The target was an N-acetyltransferase domain-containing protein from Sphingobacterium.

Target sequence: MKIITKFVIATEQDIEKLSMLAKDISTEKFSLVVEEQQLRTYLAANFNEKHLLKEVNSLSNQWLMVSVDDRPAGFARITSKGIRPDMAPRKRMIRIADFGILKVYANTTAKDSLLQKCLELCRSYDSIWIAEYVEDSLKEYFERNAFITLHNSGEHEGLLLPAVYMLREQP

Starting nanobody, numbered sequentially along the chain: QVQLQESGGGLVQPGGSLRLSCAASGSSVSDSVVGWYRQAPGKQREPVAISYSGDITGYAEPVKGRFTISRDNAQNKVYLQMNSLKPEDTAVYYCWLRSILTRPSSWGQGTQVTVSS

The two are predicted to dock like this:
Amino acid sequence: MKIITKFVIATEQDIEKLSMLAKDISTEKFSLVVEEQQLRTYLAANFNEKHLLKEVNSLSNQWLMVSVDDRPAGFARITSKGIRPDMAPRKRMIRIADFGILKVYANTTAKDSLLQKCLELCRSYDSIWIAEYVEDSLKEYFERNAFITLHNSGEHEGLLLPAVYMLREQP
Amino acid sequence: QVQLQESGGGLVQPGGSLRLSCAASGSSVSDSVVGWYRQAPGKQREPVAISYSGDITGYAEPVKGRFTISRDNAQNKVYLQMNSLKPEDTAVYYCWLRSILTRPSSWGQGTQVTVSS
């Protein structure tokens, strides 16, 4: 079993793979908690190929994809975008967004490969933050990886679902 | 030089309570992110409770509702109130502090907490 995490490159082939993967993962995550038409609108707005091409080319973002035996399995975005938690404003913080793995790969080390690459790329920051839907199955996974859940709450961008902030303090 | 000294560890029965204290010098607790980490034998050091600016705190899931972090800015101290202790809470507990403007963070020497019949 070959598990590799790489940057997403702004080619037609990579963007098509990312679009399909992101829609599939988001459907697995939200289909039972969001009305079908609302979810369809969210996917079309956020994960269409034209939008993703712009996002991958943005200096604000670094997009990562993990593959299992050359098949797309998961993705994440490292980004300076988003409303960070209201705390020490002089602290250098960076966000991991849209971290997700297809359920079929849940029992592989794909999520570990993806997270380790994210942590390597965030090494120069003081803190890494996540804002995720409160019932996300990955919440416990992040907590086992030195993320701590804050008592304040947020809202998932674009779906009006409750979210929690999680932080990881870097050495 | 920032220095952190923990106290209050010890042996306690399941269901008991302990209060850990951390005295800081060389940096102000009021201007810092402060917290408690723990390390059980054979495991990686993990965060337990972290206090950020204002009223923002975070707790590890296994300790939520049982542990409370607090500060005494006048005495430059950090506390961890540990209630309803369980055998899985057995670990060395470390005080941790990071000034907003300085790196790297500072660690205490640790205090042993043992929860056993």

All structures and binding outcomes below were predicted from computed models of the interface, and none was measured.

## Mutant 1: Y52V

Y52V, in CDR2, gave a poorer predicted binder than the starting design, which served as the baseline. The tyrosine had rested against target M87, L150, L167 and E169 and formed a hydrogen bond with E169. The mutant could not be placed reliably, but valine was probably too short to span this largely hydrophobic patch.

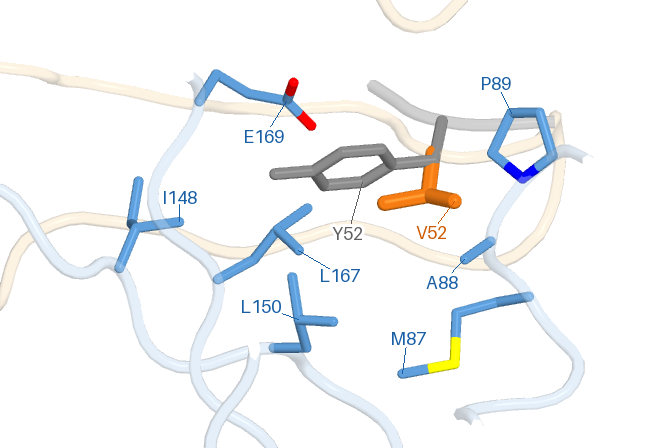
Y52V near target M87, L150, L167 and E169, with the old side chain in gray, the new one in orange and target residues in blue. Here and below, any dashes link polar atoms that lie close in one sampled model; the text follows the consensus of the predictions, so the two can differ.

## Mutant 2: Y52F

Y52F was predicted to impair binding. Phenylalanine retained the ring but lacked the hydroxyl needed for the hydrogen bond to target E169. Although the mutant's pose was uncertain, the result suggested that an aromatic ring alone was insufficient.

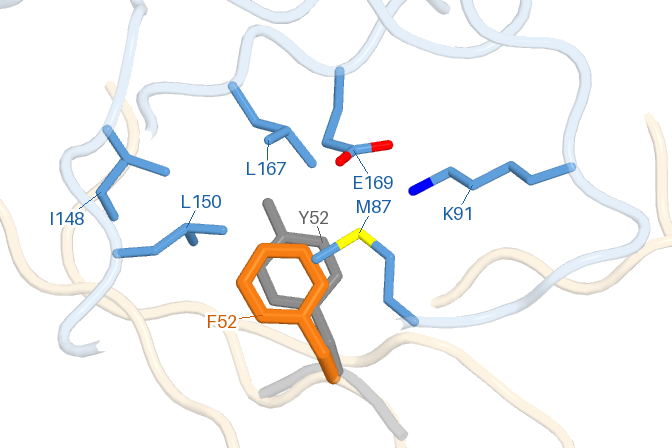
Y52F laid onto the earlier design's pose, beside target M87, L150, L167 and E169.

## Mutant 3: Y52I+I100R

With Y52I+I100R, predicted binding was weaker. In the baseline, Y52 covered the patch around target L150, while I100 in CDR3 lay against target R90. No dependable model of the new contacts emerged. Loss of the tyrosine or repulsion between arginines could have contributed, but the changes were not tested separately.

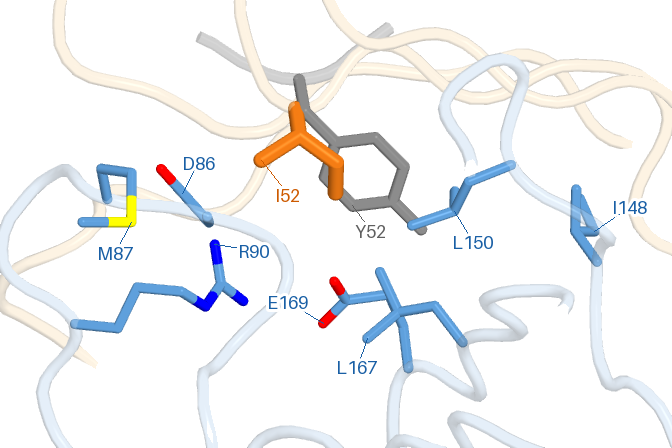
The Y52I change, with target M87, R90, L150, L167 and E169.

## Mutant 4: R98P

The calculation disfavored R98P in CDR3. The arginine had formed a salt bridge with target E169 and hydrogen bonds to the backbone of target D126 and Q170. Proline could supply none of these and may also have distorted the loop, although the mutant's position on the target was unresolved.

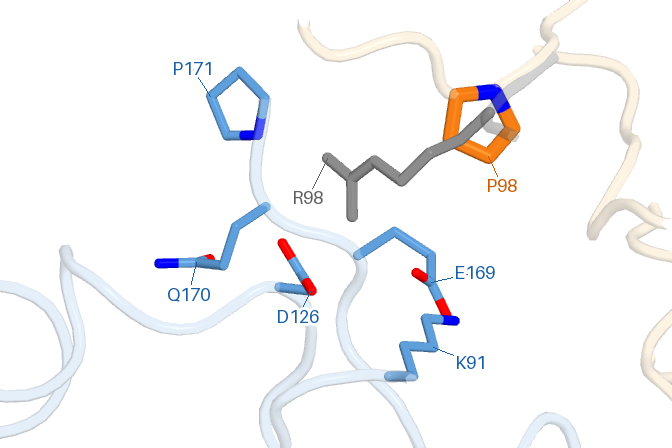
R98P superimposed on the earlier design's pose, near target D126, E169 and Q170.

## Mutant 5: I56S

I56S, in CDR2, yielded a poorer predicted binder, leaving the starting design as the baseline. The isoleucine had leaned on target L150 and N152. A small, polar serine plausibly covered less of that surface, though the modeled complex was too uncertain to confirm this.

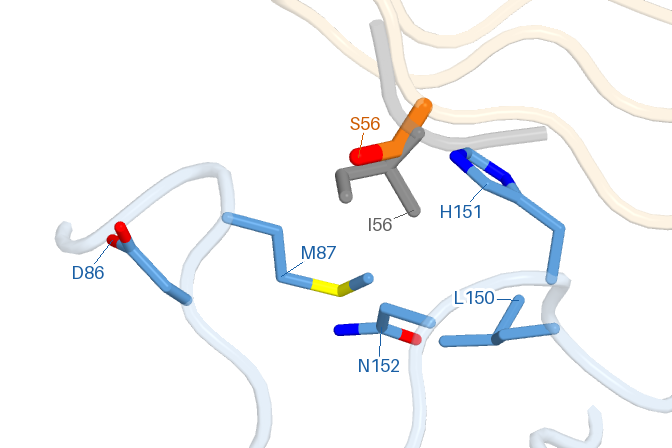
I56S overlaid on the earlier design's pose, with target M87, L150 and N152.

## Mutant 6: V33T+P104R

V33T+P104R was predicted to improve binding greatly and became the baseline. In CDR1, V33 had grazed target K91, and T33 lightly touched both K91 and E169. Position 104 in CDR3 made no consistent target contact as either proline or arginine.

Elsewhere, binder I50, I56 and R103 gained packing against target E169, M87 and D126, respectively, and binder K64 no longer sat near the like-charged target K139. The hydrogen bond from Y52 to target E169 disappeared, as did a backbone hydrogen bond between binder T57 and target H151. The gain may have reflected this broader resettling, and this comparison alone could not assign it to either change.

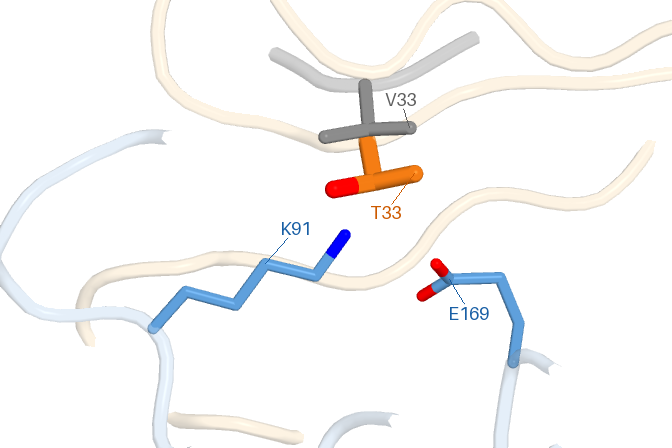
The V33T change beside target K91 and E169.

## Mutant 7: R98F

Predicted binding was weaker with R98F. In the new baseline, R98 lay against target D126, formed a salt bridge with it and hydrogen-bonded to the backbone of target Q170. Phenylalanine contacted target K91 and D126 without those polar bonds, and binder R103 lost its packing against D126. A new hydrogen bond from binder S53 to the backbone of target M87 apparently did not compensate.

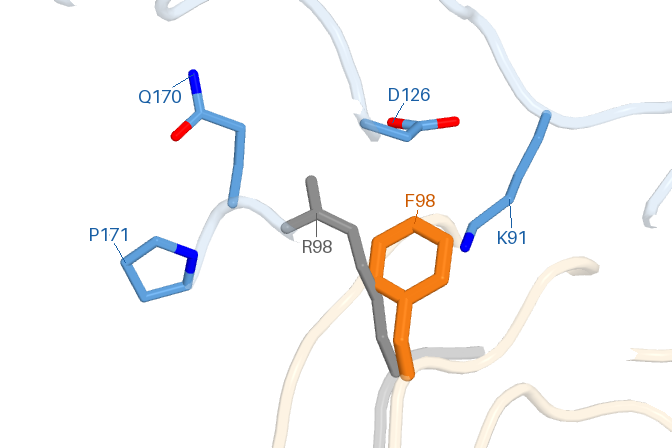
R98F among target K91, D126, Q170 and P171.

## Mutant 8: Y52Q

Y52Q was disfavored by the calculation. Glutamine formed hydrogen bonds with target K91 and E169 and still touched L167, and the backbone bond between binder T57 and target H151 returned. However, the tyrosine's contacts with target M87 and L150 were lost, suggesting that covering this nonpolar surface mattered more than adding hydrogen bonds.

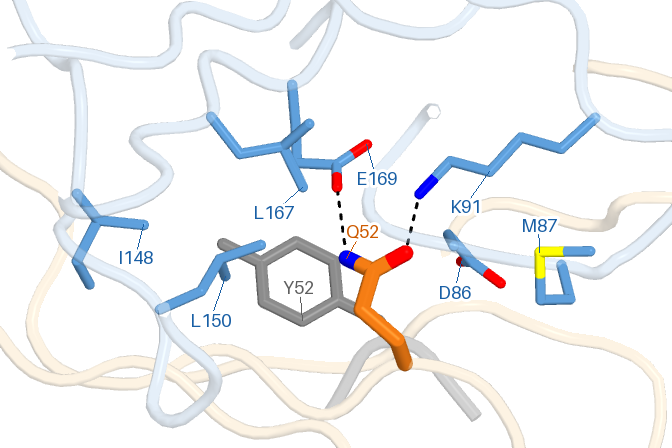
Y52Q with target M87, K91, L150, L167 and E169.

## Mutant 9: Y52F

Y52F, now made in the V33T+P104R baseline, produced a much poorer predicted binder. Like tyrosine, phenylalanine met target M87, L150, L167 and E169, and binder R98 gained packing against target Q170. These contacts did not explain the loss. The hydroxyl may have suited the charged edge of the patch even without a modeled hydrogen bond.

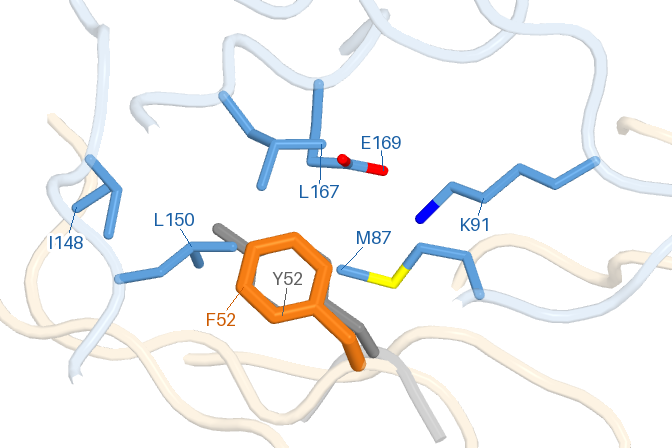
Y52F surrounded by target M87, K91, L150, L167 and E169.

## Mutant 10: S105N

S105N, in CDR3, was predicted to impair binding severely. Serine had only brushed target Q170 and P171, whereas asparagine hydrogen-bonded to the backbone of both and pressed against P171. The added contacts left the outcome unexplained, although accommodating a larger side chain may have carried a cost.

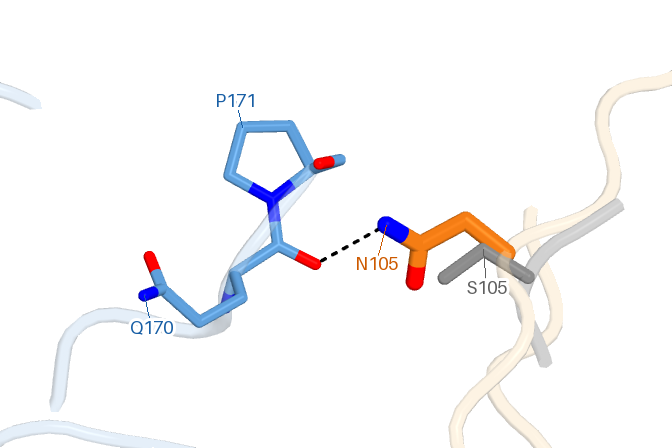
S105N next to target Q170 and P171.

## Mutant 11: R98T

The calculation strongly disfavored R98T. No reliable arrangement of the complex was obtained. Being short and uncharged, threonine could not reproduce the arginine's salt bridge with target D126 and was unlikely to reach the backbone of target Q170. Together with the proline and phenylalanine mutants, this pointed to a need for both length and positive charge.

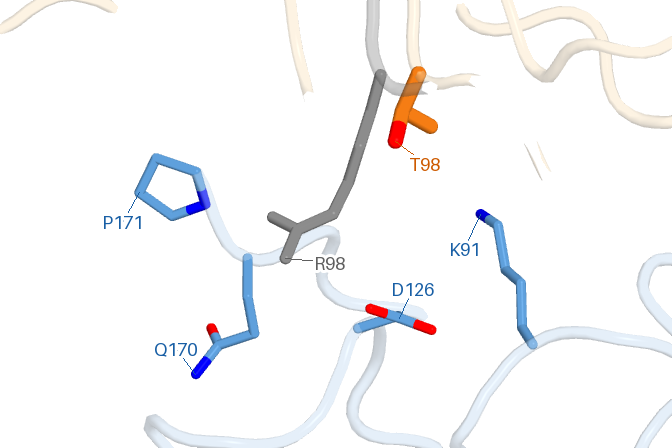
R98T near target K91, D126 and Q170.

## Mutant 12: W96M

With W96M in CDR3, predicted binding was far weaker. The tryptophan had lain against target E169 and P171, and the mutant's contacts could not be assigned with confidence. A narrow, flexible methionine was probably a poor substitute for the broad, rigid indole, a shape well suited to resting on proline.

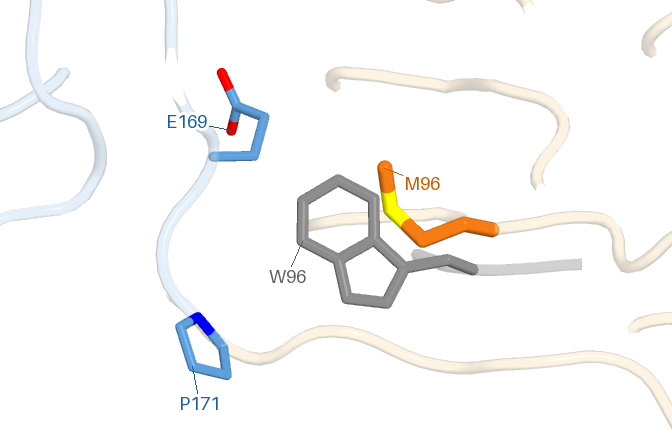
W96M alongside target E169 and P171.

## Mutant 13: S105Y

S105Y made the nanobody a far poorer predicted binder. Where serine had skimmed target Q170 and P171, tyrosine settled against P171, but the salt bridge between binder R98 and target D126 was lost. As with asparagine, closer contact brought no benefit, and the bulky ring may have disturbed neighboring parts of CDR3.

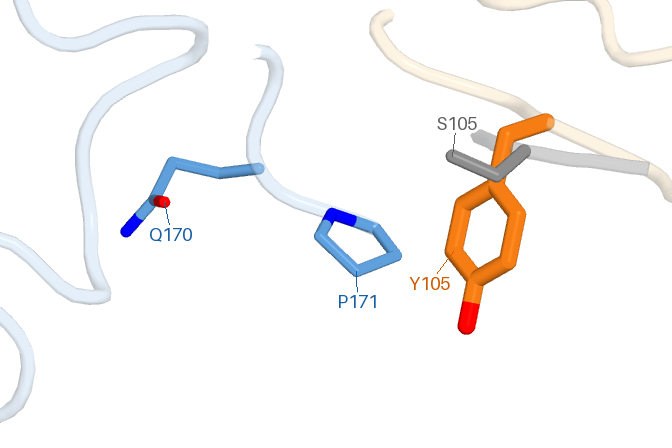
S105Y beside target Q170 and P171.

## Mutant 14: T33V

T33V, which restored the original valine while retaining R104, was predicted to impair binding sharply. Threonine had made only glancing contact with target K91 and E169, yet without it the pose became uncertain. This reversion showed that the baseline depended on T33, leaving any contribution from R104 open. Because valine and threonine are similar in size, the hydroxyl presumably suited these charged surroundings better than a methyl group.

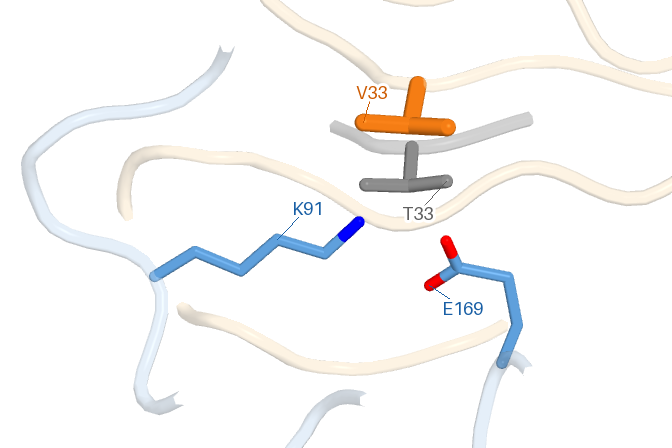
T33V close to target K91 and E169.

## Mutant 15: G58F

G58F, in CDR2, was heavily disfavored by the calculation. Glycine had sat just within reach of target I148 and L150. The mutant could not be positioned with confidence, so the cause remained uncertain. The ring may have crowded the target, or the binder's backbone may have needed the flexibility of glycine.

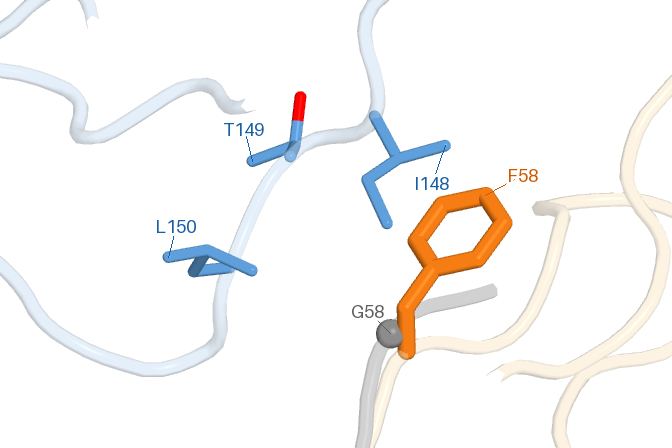
G58F with target I148, T149 and L150.

## Mutant 16: Y52N

Predicted binding was much weaker with Y52N. Asparagine gave up the tyrosine's contacts with target M87, L150, L167 and E169 and merely grazed D86. Binder P47 and I56 also lost contact with target I148 and M87, respectively. Backbone hydrogen bonds formed from binder T57 and Y59 to target H151 and T149, and R98 gained packing against target Q170, but these apparently could not offset the uncovered patch.

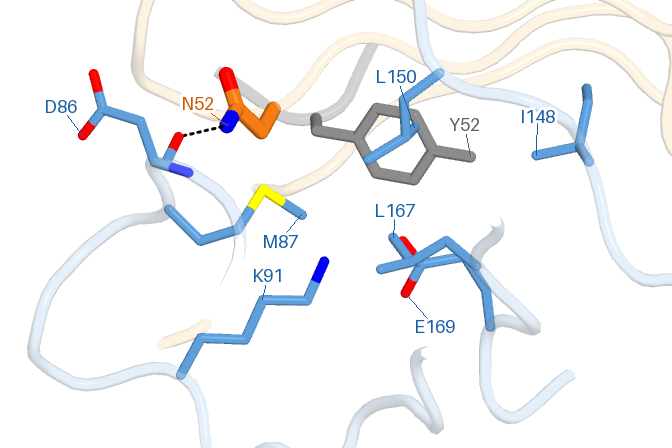
Y52N amid target D86, M87, L150, L167 and E169.

## Mutant 17: L101E

L101E, in CDR3, gave a better predicted binder and was carried into the baseline. Leucine had made marginal contact with target R90, whereas glutamate formed a salt bridge with it. The gain probably came from replacing a little-used hydrophobic side chain with a complementary charge.

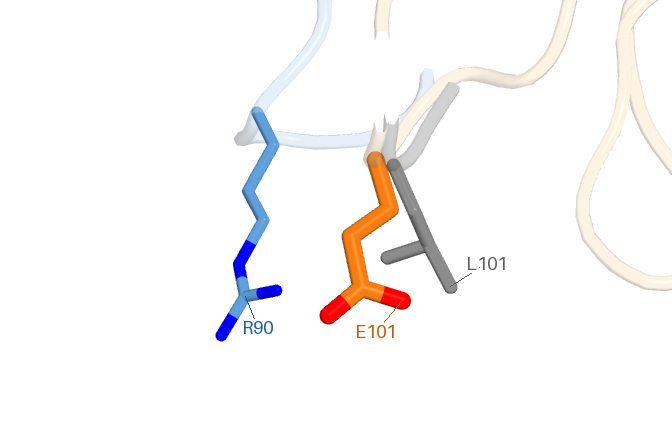
L101E next to target R90.

## Mutant 18: I56R

I56R was favored by the calculation and was retained. Both the baseline isoleucine and the arginine rested on target M87, so the local contact did not explain the gain. Elsewhere, binder R98 gained packing against target Q170, and binder S105 formed a hydrogen bond to that residue's backbone. Unlike the earlier serine, arginine had a long aliphatic stem that plausibly preserved the nonpolar contact.

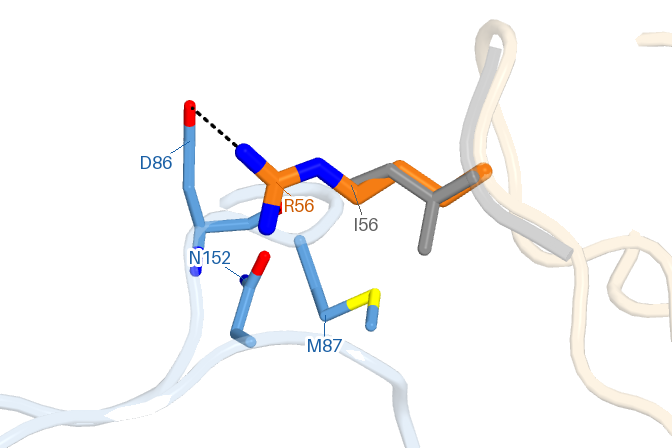
I56R near target D86, M87 and N152.

## Final design and target preferences

The best design carried V33T+I56R+L101E+P104R. Its predicted binding was far stronger than that of the starting nanobody, and its interface was modeled with confidence.

Final sequence: QVQLQESGGGLVQPGGSLRLSCAASGSSVSDSTVGWYRQAPGKQREPVAISYSGDRTGYAEPVKGRFTISRDNAQNKVYLQMNSLKPEDTAVYYCWLRSIETRRSSWGQGTQVTVSS

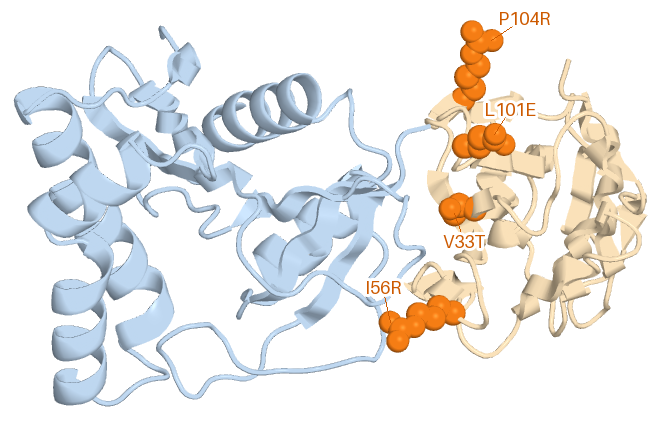
The whole final complex, with the target in pale blue, the binder in pale orange and side chains that differ from the start as orange spheres.

The predictions favored large aromatic side chains at two binder positions. Y52 covered target M87, L150, L167 and E169, and every replacement tried was disfavored, including phenylalanine. W96, against target E169, was strongly preferred to methionine. Binder P47, I50 and W107 extended the contact over target A146, I148 and P171, but were never varied.

Around this core, the calculation favored polar and charged residues matched to the target. Binder R98 and R103 formed salt bridges with target D126, and proline, phenylalanine and threonine were all disfavored at 98. Threonine was preferred to valine at 33, near target K91 and E169. Glutamate was favored at 101, although its salt bridge with target R90 was not among the final model's contacts. At 56, a long side chain able to reach target M87 fared best, with arginine ahead of isoleucine.

The predictions argued against enlarging binder G58 or S105, shortening residue 56 to serine, or removing the hydroxyls of T33 and Y52. They also disfavored trading the ring of Y52 or the charge of R98 for new hydrogen bonds.